Researcher: The target is the HTH rpiR-type domain of the Escherichia coli transcriptional regulator HexR: MNMLEKIQSQLEHLSKSERKVAEVILASPDNAIHSSIAAMALEANVSEPTVNRFCRSMDTRGFPDFKLHLAQSLANG

The starting minibinder is: MSKKEKKERDKKFLKSLKAAVINIAVEMGDEKAAKEGISEEKQALFPQKAKEAFEYVYKKKGGDPLKILEFLATEEGAQELMDKFFKLLFLQ

Predicted starting complex, target first:
Amino acid sequence: MNMLEKIQSQLEHLSKSERKVAEVILASPDNAIHSSIAAMALEANVSEPTVNRFCRSMDTRGFPDFKLHLAQSLANG
Amino acid sequence: MSKKEKKERDKKFLKSLKAAVINIAVEMGDEKAAKEGISEEKQALFPQKAKEAFEYVYKKKGGDPLKILEFLATEEGAQELMDKFFKLLFLQ
């Protein structure tokens, strides 16, 4: 299951704040790869710890690790 | 999926992976610069040195995008990338 599919499958299990992060990413995955954690938090209107919690919910070590897995999803279309 | 389509997908995977790695390395370099006062001259080299660090990992893994991802997803692999980035930056 690629990262984009994983995010979509987990939407109902995420907190309200984590879902804001997920929706920003799903709307523009390529933008997410180029975003700092600070930029992502600002765009999603959440704190940086919330972005990290979202990444852990996706079974990644944090935002850098999450972006590596997201890169794989972009190749798979 | 045809052999041609698989090759094109791997090429896209490598492109996206390289972009992510460069972005990550530059961000970590920016964080270090904010704390330790890295010169503007060195900061200007971050993108190129991040590219060179990615090329190091690329060669180490035989150009296989899945092996590159699996390596960098470990703490050890991520640390090796960043060690290489800073070594290239400071010409050790």

Modeller: Every structure and outcome here is a computed prediction, untested by experiment.

Researcher: What does Arg9→Ala + Ala19→Ile + Ala73→Gln do to the binder?

Modeller: It underperforms the start in silico. Originally, Arg9 rests on target Ala75, Ala19 grazes target His34, and the Ala73 backbone hydrogen-bonds to target Arg61. The variant has no reliable pose, so the loss cannot be traced to one mutation. The start remains our reference, the best design so far.

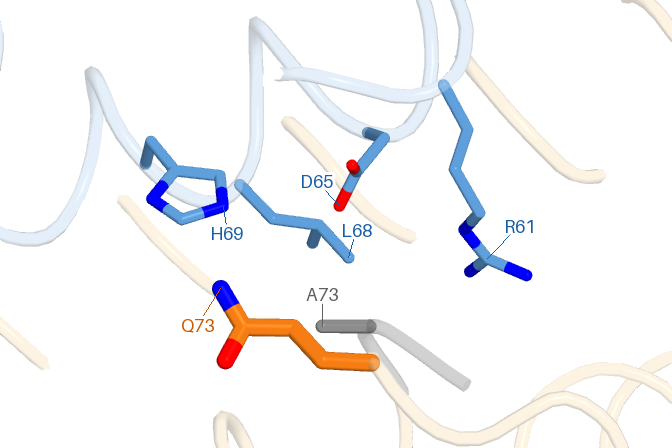
Ala73→Gln, with the old side chain gray, the new one orange, and target Arg61, Asp65, Leu68 and His69 blue. Each close-up shows one of several predicted models, with close polar atoms joined by dashes; the text goes by what most predictions agree on, which may be fewer bonds.

Researcher: And Lys12→Leu + Phe13→Trp + Ser16→Tyr?

Modeller: Predicted affinity is higher, and this becomes the reference. Leu12 keeps target Ala75, while Trp13 keeps target Gln72 and Ala75 but leaves Ala71. Where serine met only target Ala71, Tyr16 also reaches Asp30 and Leu74. Broader packing may outweigh the polar bonds lost by binder Asn23 and Glu27, though no mutation is isolated.

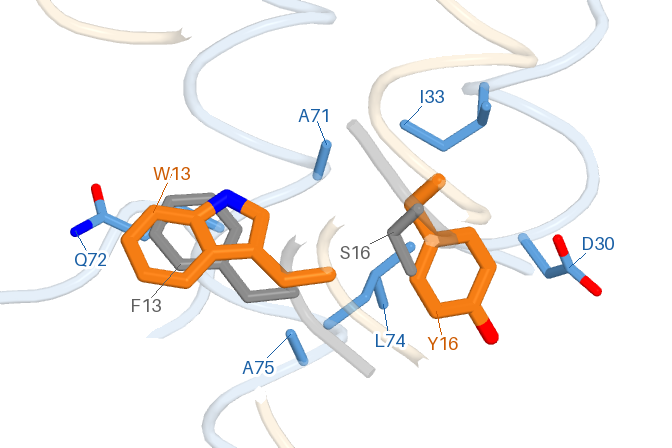
Ser16→Tyr + Phe13→Trp beside target Asp30, Ala71, Gln72, Leu74 and Ala75.

Researcher: What about Trp13→Ser + Ala19→Glu + Leu69→Ile + Ala73→Trp?

Modeller: It is a far poorer predicted binder. In the reference, Trp13 covers target Gln72 and Ala75, and Leu69 covers target Leu68 and His69. Serine could strip away packing and tryptophan could crowd target Arg61, but the new pose is too uncertain to tell.

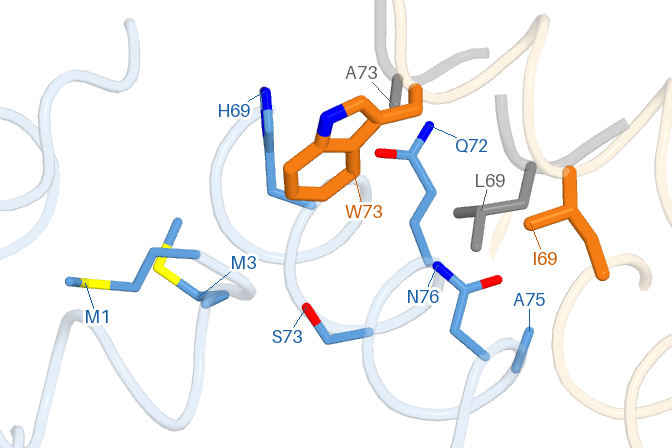
Ala73→Trp + Leu69→Ile, with the old binder laid onto the new pose, near target Met1, Met3, His69 and Gln72.

Researcher: How does Leu69→Phe fare?

Modeller: It is far superior by the score and is carried forward. Like leucine, this residue on the binder's third helix lies against target Leu68 and His69, and its broad ring plausibly fits them more snugly. Binder Glu27 also regains a salt bridge to target Lys67.

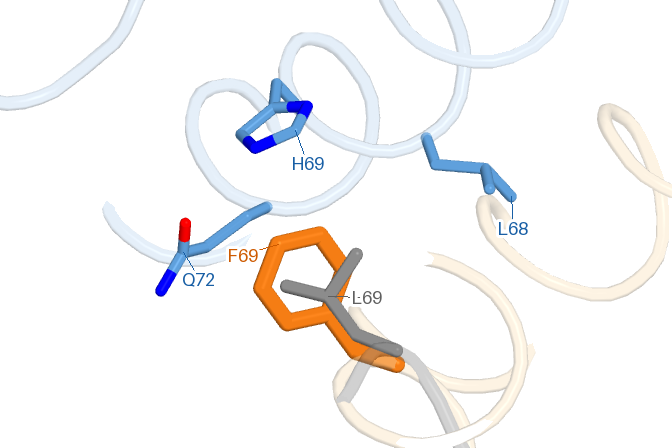
Leu69→Phe beside target Leu68, His69 and Gln72.

Researcher: And Arg9→Leu?

Modeller: Predicted affinity is much lower. Arg9, on the binder's first helix, lies against target Ala75 and Asn76 and hydrogen-bonds to the latter. Leucine only brushes Ala75, apparently lacking the reach and polar tip used here. The bridge to target Lys67 also disappears.

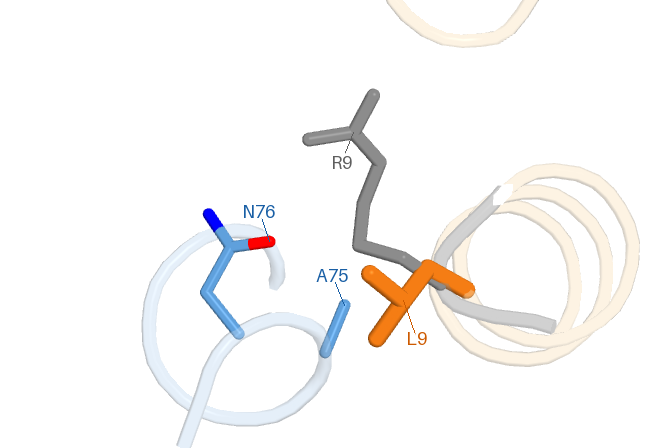
Arg9→Leu beside target Ala75 and Asn76.

Researcher: What does Ala19→Glu do alone?

Modeller: It ties with the reference, which stays. Alanine skims target Ile33 and His34, whereas glutamate presses against His34 and hydrogen-bonds to it. The cost of pulling a charge away from water may cancel that gain.

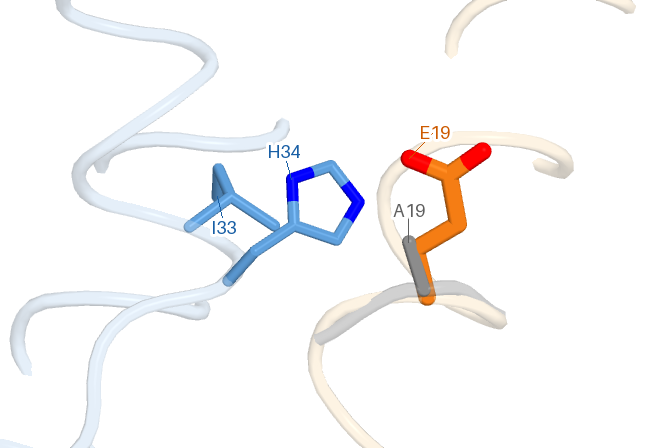
Ala19→Glu beside target Ile33 and His34.

Researcher: And Trp13→Phe + Lys61→Met + Phe69→Leu + Glu70→Arg?

Modeller: Predicted affinity is about the same, so the reference holds. Phe13 adds target Ala71 and Leu69 adds target Gln72, while binder positions 61 and 70 form no lasting contact. Something presumably offsets the loss of Phe69, perhaps new packing by binder Leu17, but the contacts do not settle it.

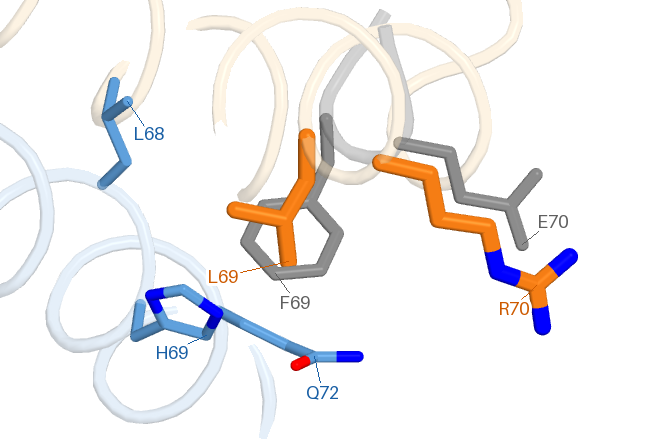
Phe69→Leu + Glu70→Arg near target Leu68, His69 and Gln72.

Researcher: What about Lys6→Glu + Trp13→Phe + Tyr16→Ser + Gly29→Ala?

Modeller: It underperforms heavily in silico and cannot be placed with confidence. Binder positions 6 and 29 have no stable contacts in the reference, while Tyr16 covers target Ala71 and Leu74. Losing that cover is a plausible cause, though the other mutations may contribute.

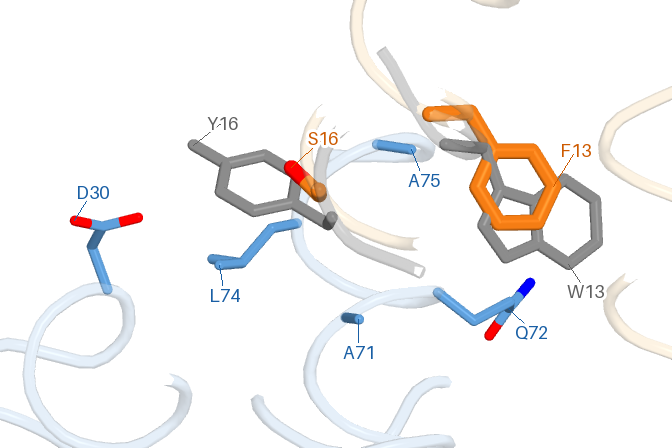
Trp13→Phe + Tyr16→Ser near target Ala71, Gln72, Leu74 and Ala75.

Researcher: How does Thr74→Ser compare?

Modeller: It is level by the score and is not kept. Either residue in this binder loop only grazes target Arg61, suggesting that threonine's methyl group adds little.

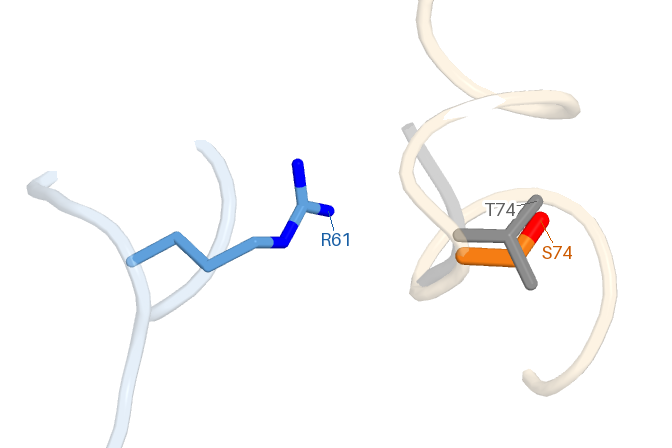
Thr74→Ser beside target Arg61.

Researcher: And Trp13→Leu + Tyr16→Leu + Ala73→Ser?

Modeller: It is a comparable predicted binder, leaving the reference in place. The leucines retain the aromatics' partners, and Leu16 adds target Ile33. Ser73 preserves the backbone bond to target Arg61. Nonpolar bulk seems sufficient at 13 and 16, even without rings.

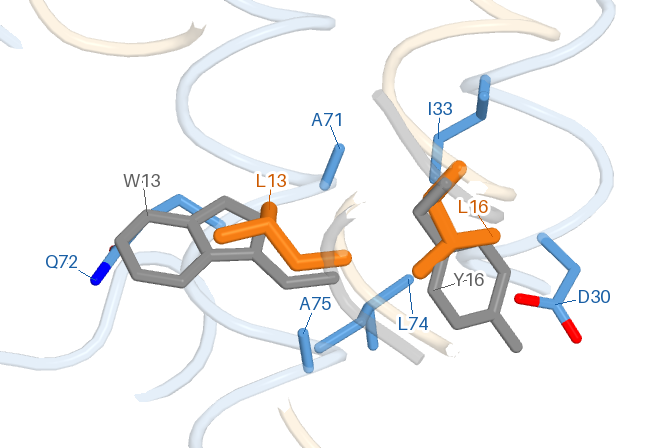
Tyr16→Leu + Trp13→Leu beside target Ile33, Ala71, Gln72, Leu74 and Ala75.

Researcher: What about Arg9→Val + Tyr16→Leu + Ala73→Ser?

Modeller: Predicted affinity hardly moves, and nothing is carried forward. Val9 loses the hydrogen bond to target Asn76 but still leans on it, unlike the earlier Leu9. Leu16 spreads onto target Ile33 and Ala75. Either feature might explain why arginine is dispensable here.

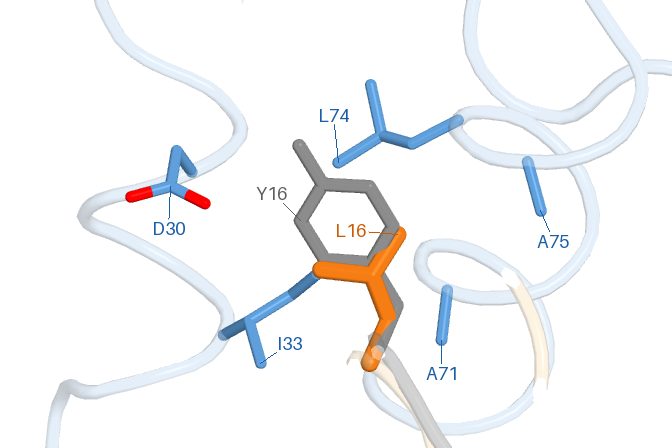
Tyr16→Leu beside target Ile33, Ala71, Leu74 and Ala75.

Researcher: How does Asn23→Leu fare?

Modeller: It is far inferior by the score. Asn23, on the binder's first helix, sits against target His34, and with leucine no dependable pose emerges. A branched, nonpolar side chain probably suits the nearby target backbone and Lys67 poorly.

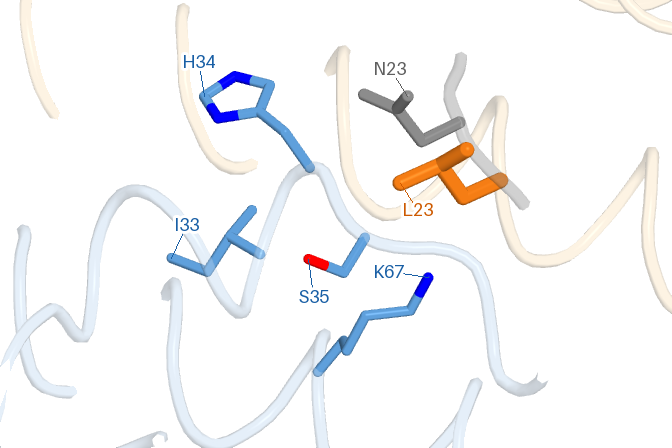
Asn23→Leu near target Ile33, His34, Ser35 and Lys67.

Researcher: And Trp13→Leu + Tyr16→Leu + Glu27→Asp + Glu31→His?

Modeller: It outperforms the reference in silico and replaces it. The leucines keep the same partners. Asp27 still touches target Ser36 and bonds to the backbone of target Ile37, but loses the Lys67 bridge. Position 31 has no persistent contact either way. These contacts do not explain the gain, although the leucines' earlier tie hints at a role for 27 or 31.

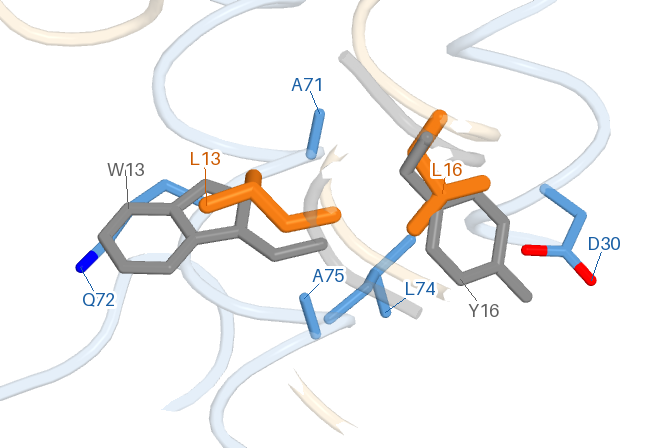
Tyr16→Leu + Trp13→Leu beside target Ala71, Gln72, Leu74 and Ala75.

Researcher: How does Asn23→Ser fare?

Modeller: It is a better predicted binder and becomes the reference. Serine keeps asparagine's contact with target His34 and adds hydrogen bonds to the target's Ile33 backbone and Lys67. Together with the leucine result, this suggests a tight polar site where a small hydroxyl fits well.

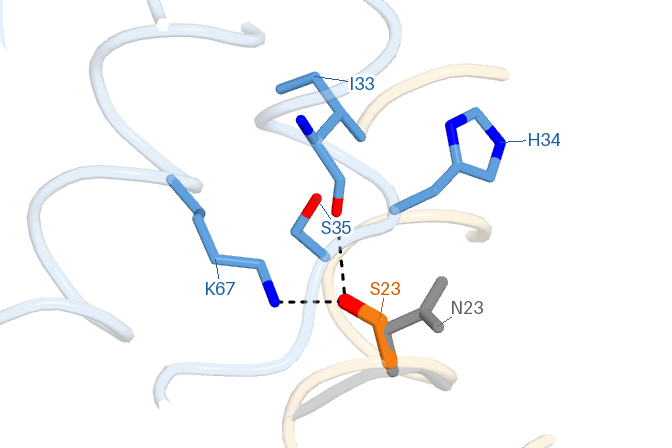
Asn23→Ser near target Ile33, His34, Ser35 and Lys67.

Researcher: What about His31→Lys + Phe69→Leu + Ala73→Ser?

Modeller: It matches the reference in silico and is not adopted. Lys31 gains a salt bridge to target Glu48, and Ser73 a hydrogen bond to target His69. However, Leu69 leaves His69, and binder Ser23 and Thr74 lose bonds to target Ile33 and Arg61, respectively. Gains and losses may balance.

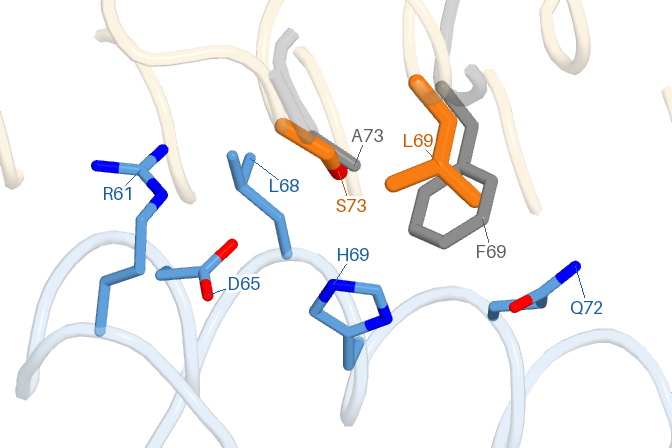
Ala73→Ser + Phe69→Leu beside target Arg61, Leu68, His69 and Gln72.

Researcher: And Ala78→Glu?

Modeller: Predicted affinity is essentially unchanged, so the reference stands. Alanine, on the binder's fourth helix, scarcely reaches target Arg61, while glutamate forms a salt bridge with it. Competition from water may leave that pair little net value.

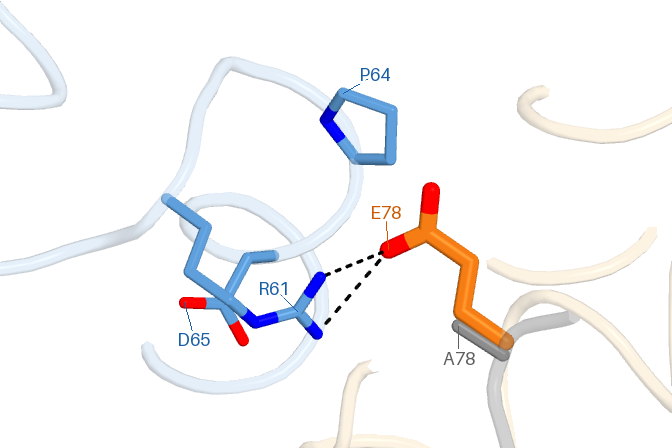
Ala78→Glu near target Arg61, Pro64 and Asp65.

Researcher: Which design is best overall?

Modeller: The one carrying Lys12→Leu + Phe13→Leu + Ser16→Leu + Asn23→Ser + Glu27→Asp + Glu31→His + Leu69→Phe. It is a far better predicted binder than the start, with a confidently modelled interface: MSKKEKKERDKLLLKLLKAAVISIAVDMGDHKAAKEGISEEKQALFPQKAKEAFEYVYKKKGGDPLKIFEFLATEEGAQELMDKFFKLLFLQ

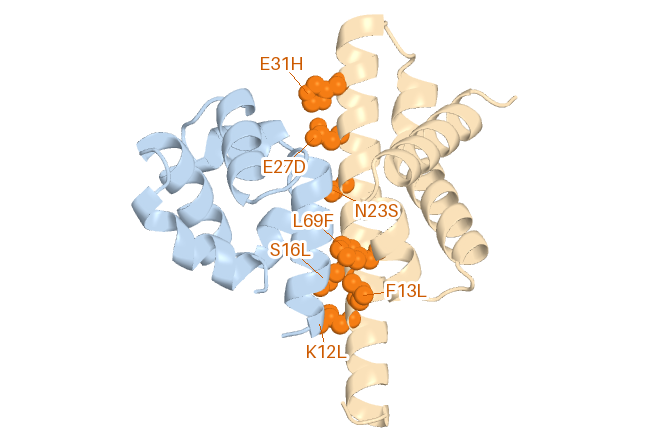
The whole final complex, with the target pale blue, the binder pale orange and side chains that differ from the start as orange spheres.

Researcher: What does this target want from a binder?

Modeller: The predictions favor nonpolar cover along the target helix from Leu68 to Ala75. Leucines serve at binder positions 12, 13 and 16, supported by binder Ile24 and Leu72. Phenylalanine is favored at 69, although leucine keeps pace in some combinations. Position 9 appears to need contact with the end of that helix, which arginine provides at target Asn76.

Around target Ile33 to Ile37, the predictions favor polar partners: a small hydroxyl at binder position 23 and, less certainly, aspartate at 27. The binder backbone at 73 and 74 holds target Arg61, and added charges at 19 or 78 bring no clear benefit.

They disfavor leucine at 9 or 23. Serine at 13 or 16 and bulky residues at 73 also look risky, though that evidence comes only from combined mutations.